# Designing a minibinder for a Tol-Pal-associated thioesterase

How can a small protein grip an exposed strand, whose backbone needs hydrogen-bond partners, while also suiting the mixture of charged and nonpolar side chains around it? That was the problem posed by this site on the Tol-Pal system-associated acyl-CoA thioesterase of Pseudomonadota. Nothing here was measured experimentally; every structure and binding effect was a computational prediction.

Target sequence: MNPHPPSIHRFPVRVYYEDTDAGGVVYHATYLRYAERARTEALRDAGIPHAELVERCNVMFMVHRAEIDYVRPASLDDHLVVETETLDVRGATVVLRQVVRGPDGICAALRIKLACVAIGGNRPARIPPRWRDALAAMRAEPPAITAGRAGETSTADGMTGG

Starting binder, 75 residues: RDKYEKKLEKVLEKNGEFVKIVENFDELDKFLKDVEKKLKLKSDTPLRLTIFFFPPDNGKGSFSRFILVPVRVRR

The binder's second strand paired with the target's strand from H64 to Y70, while its second helix lay against target H28, A29, L32 and R33. In each trial, a script made changes to the parent, the best binder up to that point.

## Trial 1: R48D+T50H+F53Q+S62T

Our calculations indicated that R48D+T50H+F53Q+S62T strongly disfavored complex formation. No reliable bound arrangement emerged. On the parent's strand, R48 had formed a salt bridge with target D69, and F53 had covered target V63, H64 and R65. Setting acid against acid and removing the ring were both plausible costs, whereas binder T50 and S62 had only grazed the target.

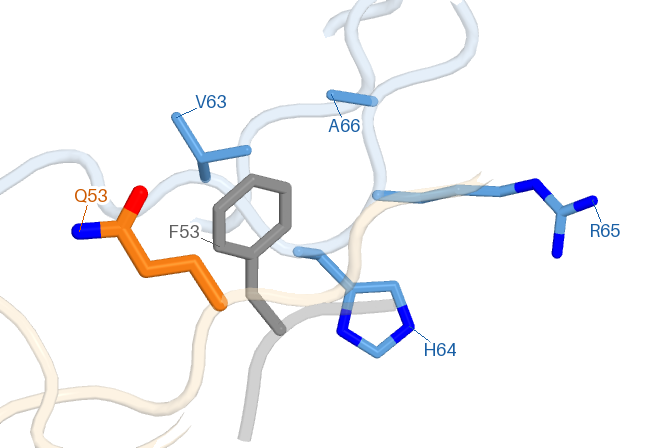
F53Q near target V63, H64, R65 and A66, with the old side chain gray, the new one orange and target residues blue. Dashes in these pictures mark polar contacts in a single prediction; only those that persist from model to model count as bonds in the text.

## Trial 2: L28Y+F52E

The thing to know about L28Y+F52E is that it greatly weakened the predicted interaction. On the strand, E52 gained a salt bridge with target R65, but the binder shifted. Helix position 28 traded target A29 for L32, and binder D26 lost its salt bridge with target R33. The bulky tyrosine may have dislodged the helix.

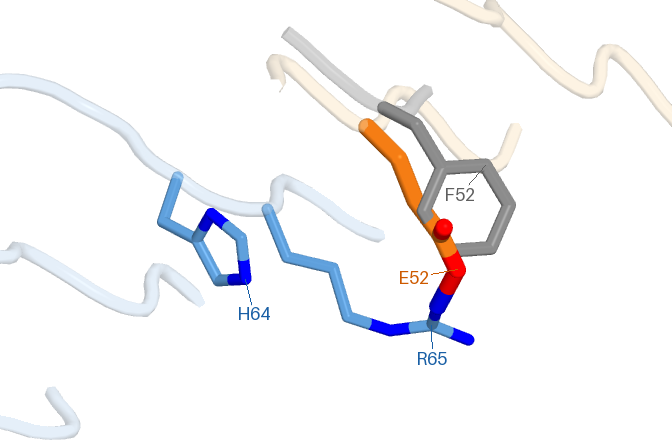
F52E near target H64 and R65.

## Trial 3: D44G+L49V

Once D44G+L49V was in the sequence, predicted affinity was higher, and this became the parent. The binder's V49 kept the leucine's backbone pairing with target I68 and contact with Y70, while loop position 44 largely let go of target P73. Binder R74 reached target D69. Valine suits strands and glycine permits tight turns, so either might have eased the fit.

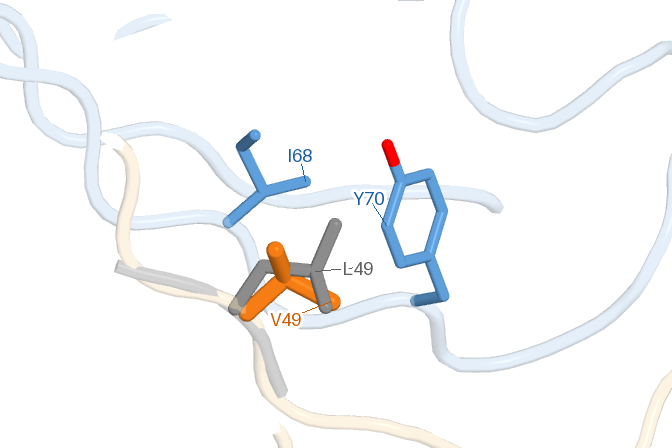
L49V near target I68 and Y70.

## Trial 4: L47E+R48K

Carrying L47E+R48K, the binder was predicted to bind far worse than the parent. Strand position 47 kept its backbone bond to target Y70 but lost contact with target H28. Binder R48 had bridged target E67 and D69, whereas lysine merely touched D69, and binder R74 lost that partner too. Preserving a positive charge had not preserved the salt bridges.

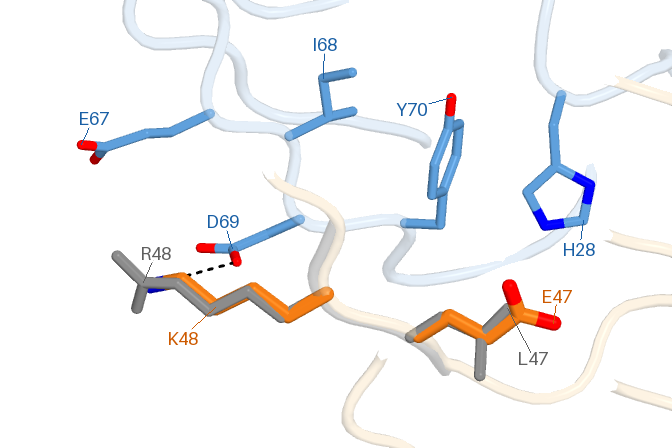
L47E+R48K near target H28, E67, I68, D69 and Y70.

## Trial 5: D29N+K60L

After D29N+K60L, the model suggested binding much as before, so the parent stayed. In the helix, asparagine kept the aspartate's hydrogen bonds to the backbone of target H28 and A29, so those bonds apparently needed no charge. In the loop, L60 newly reached target R33 and E36, but losses elsewhere, including binder F25 against target R33, may have offset that gain.

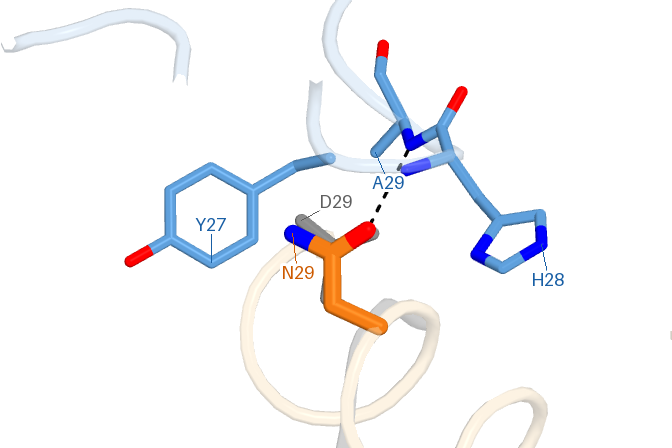
D29N near target Y27, H28 and A29.

## Trial 6: F25Q+L28N+P46I+R74H

Our calculations indicated that F25Q+L28N+P46I+R74H heavily disfavored the complex. The binder's F25 had spanned target A29, L32 and R33; glutamine reached only A29, and N28 made no lasting contact. Binder H74 gave up the salt bridge with target D69, although I46 met target D69 and V71. Stripping nonpolar surface from the helix was a likely cost.

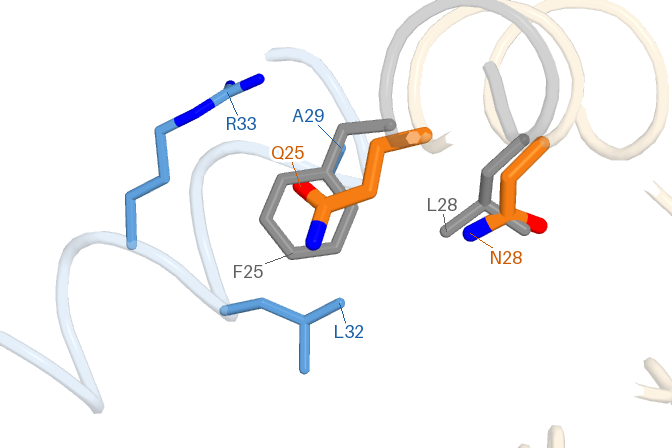
F25Q+L28N near target A29, L32 and R33.

## Trial 7: L28D+R48H

With L28D+R48H, the predicted interaction was far weaker, and the binder found no dependable placement. Aspartate put a charge where leucine had rested on the methyl group of target A29. Histidine, shorter than arginine and mostly neutral, was a poor candidate to bridge target E67 and D69. Either could have been responsible.

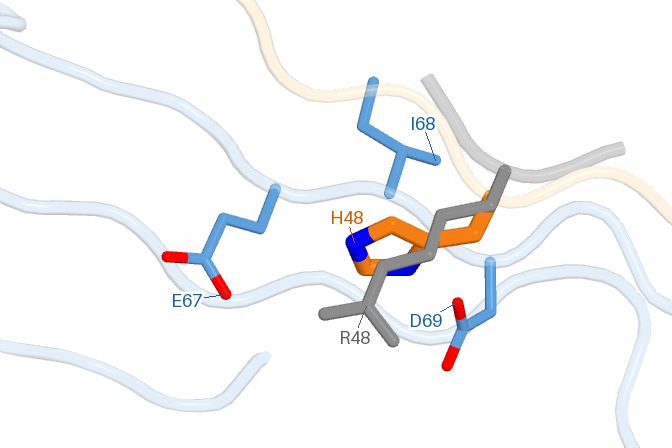
R48H near target E67, I68 and D69.

## Trial 8: F25Y+D29N+P46D+P55Y

Once F25Y+D29N+P46D+P55Y was in place, computed affinity rose, giving a new parent. Binder Y25 and N29 preserved their predecessors' contacts. D46 added a backbone hydrogen bond with target Y70, plausibly because aspartate has the backbone NH that proline lacks. Binder P55 had only brushed target N122; tyrosine lay against target M62 and V63, bonded to the V63 backbone, and used its own backbone to bond to N122. The interface thus grew at both ends of the strand, though no change was tested alone.

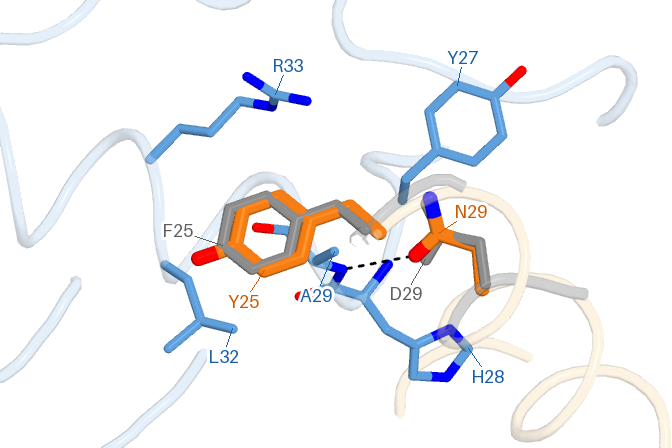
D29N+F25Y near target Y27, H28, A29, L32 and R33.

## Trial 9: Y25R+G44A

Carrying Y25R+G44A, the binder was expected to bind worse than the parent. Arginine lost the ring's contact with target L32 and brought a positive charge close to target R33, probably causing repulsion. In the binder's loop, A44 touched target H28, but may have restricted a turn that glycine allowed.

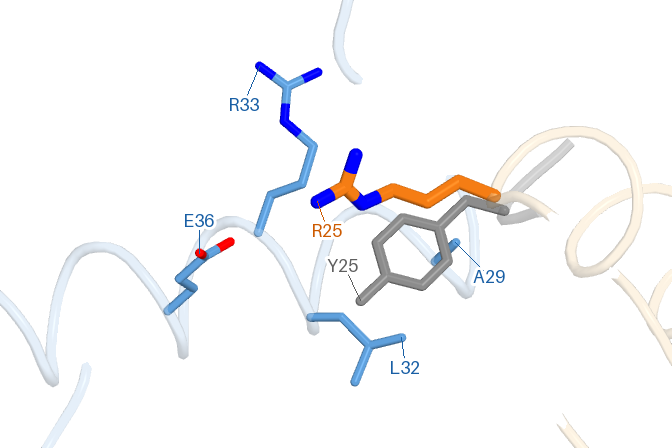
Y25R near target A29, L32, R33 and E36.

## Trial 10: L32P+Y55W

After L32P+Y55W, the modelled binder likely held more loosely. Its P32 still touched target H28, but proline tends to distort helices. Binder W55 kept the contact with target M62 and the bond to the V63 backbone, yet no longer nestled against V63. The bond to target N122 passed to binder P56. Helix strain or a poorer ring fit could explain the decline.

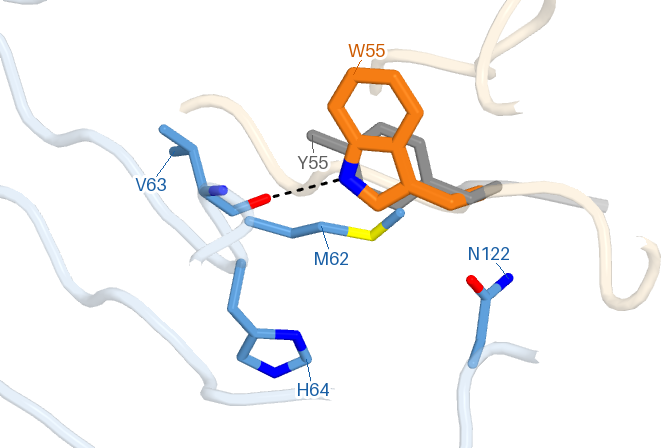
Y55W near target M62, V63, H64 and N122.

## Trial 11: Y25M+F53V

Our calculations indicated that Y25M+F53V disfavored binding. Helix position 25 lost target R33, and strand position 53 lost target R65 while keeping its backbone bond to target H64. Each change removed a ring from beside an arginine, suggesting that flat aromatic faces suited those side chains better than aliphatic groups did.

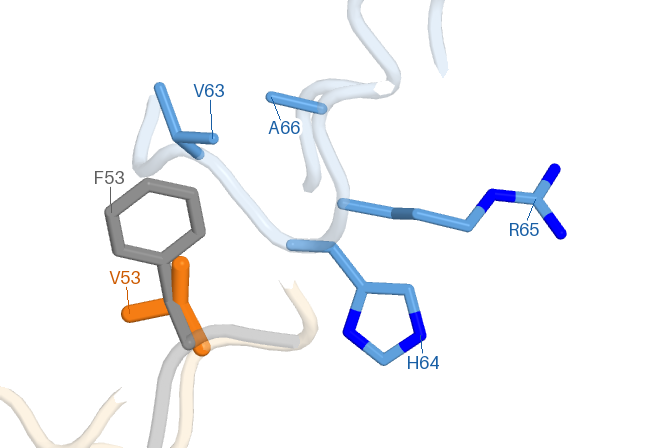
F53V near target V63, H64, R65 and A66.

## Trial 12: E36K+F53L

The thing to know about E36K+F53L is that it sharply weakened the modelled interaction. In the binder's helix, E36 had hydrogen-bonded to target H28, while lysine only leaned against it. L53 kept its backbone pairing and touched target V63, but lost the ring's broader contact with H64 and R65. Farther along, binder D46 lost its bond to target Y70.

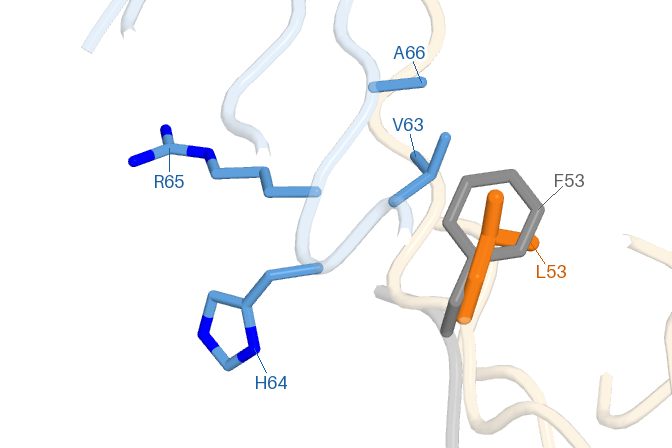
F53L near target V63, H64, R65 and A66.

## Trial 13: N29L+G44E

Once N29L+G44E was introduced, predicted affinity was much lower, with no trustworthy bound structure. A leucine side chain cannot accept the hydrogen bonds that aspartate and asparagine had made with the backbone of target H28 and A29. Glutamate may also have crowded the binder's loop near target P73.

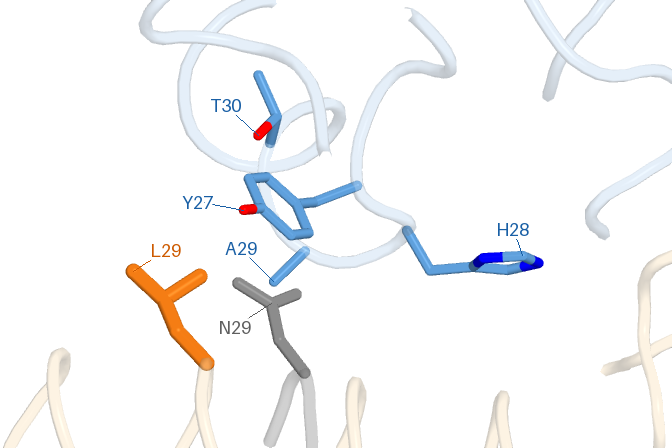
N29L near target Y27, H28, A29 and T30.

## Trial 14: S43P+L47K

Carrying S43P+L47K, the binder was computed to bind worse than the parent. Loop position 43 remained peripheral, near target P73. On the strand, K47 kept its backbone pairing, gained contact with target H28 and Y70, and hydrogen-bonded to H28. These contacts did not explain the decline; partly burying a charge was one possible cost.

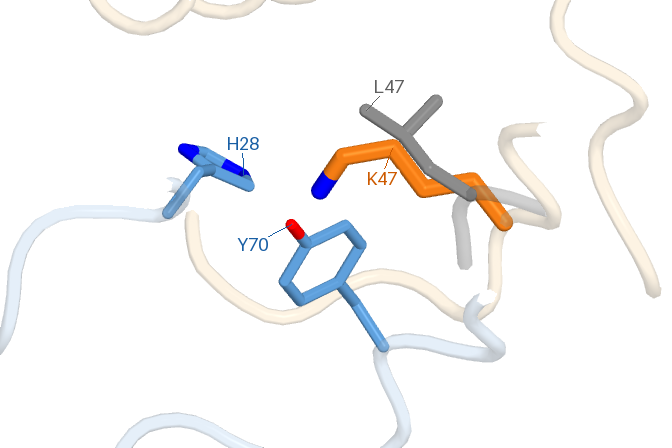
L47K near target H28 and Y70.

## Trial 15: Y4R+L28M

After Y4R+L28M, the binder was predicted to bind tighter, and it became the parent. Position 4, in the first helix, made no lasting target contact before or after. Binder L28 had touched target A29, whereas methionine also reached H28 and L32, and binder I51 gained target L32 and I68. The flexible nonpolar chain probably filled the space better, though an indirect effect of Y4R remained possible.

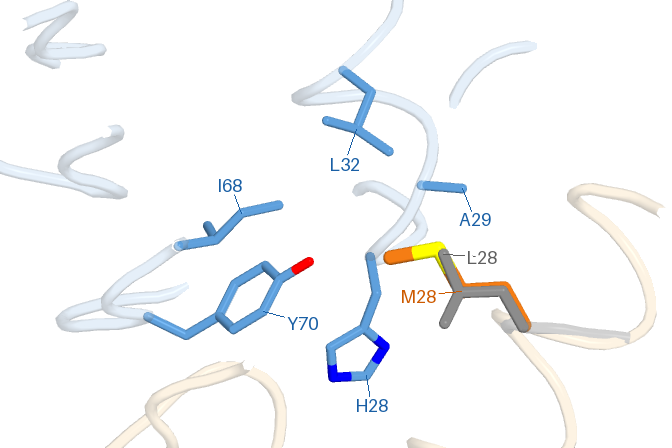
L28M near target H28, A29, L32, I68 and Y70.

## Trial 16: S43P+D57P

Our calculations indicated that S43P+D57P was roughly neutral toward complex formation, so the parent stayed. The binder's P43 only skimmed target P73, and position 57 gave up a marginal contact with target N122. This tolerance for S43P, albeit in a different parent, pointed toward L47K as the liability in trial 14.

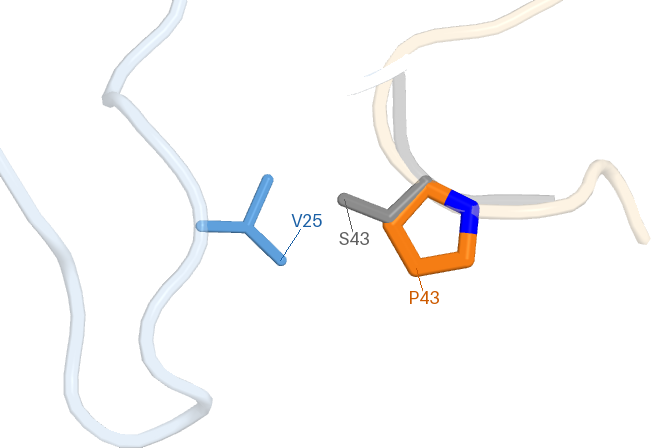
S43P near target V25.

## The final design

The best binder came from trial 15 and carried Y4R+F25Y+L28M+D29N+D44G+P46D+L49V+P55Y. Its predicted binding was far better than that of the starting design, and its interface was modelled with confidence.

Final sequence: RDKREKKLEKVLEKNGEFVKIVENYDEMNKFLKDVEKKLKLKSGTDLRVTIFFFYPDNGKGSFSRFILVPVRVRR

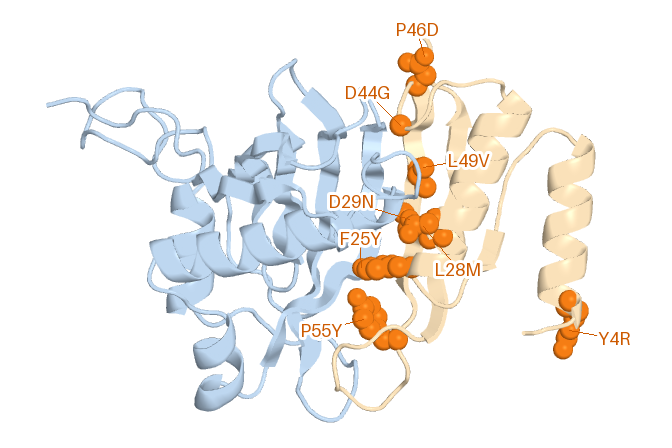
The final complex, with the target pale blue, the binder pale orange and side chains that differ from the start as orange spheres.

## What the target wants

Along the target's strand, the predictions favored continuous backbone pairing, from binder positions 46 and 47 at target Y70 through 49 and 51 to position 53 at target H64. Preferred binder side chains were arginine at 48 for target E67 and D69, nonpolar groups at 47, 49 and 51, phenylalanine at 53 for target V63 through R65, and tyrosine at 55 for target M62 and V63. Glycine suited the loop at 44.

On the binder's helix, they favored an aromatic ring at 25 across target A29, L32 and R33, and methionine at 28. Position 29 called for a small hydrogen-bond acceptor facing the target backbone, and glutamate at 36 suited target H28.

The predictions argued against charge at binder positions 25 and 47, polar or bulky groups at 28, leucine at 29, proline within the helix, and replacing R48 or F53. Because changes always came in groups, these preferences remained inferences, and extra contacts alone did not guarantee better predicted binding.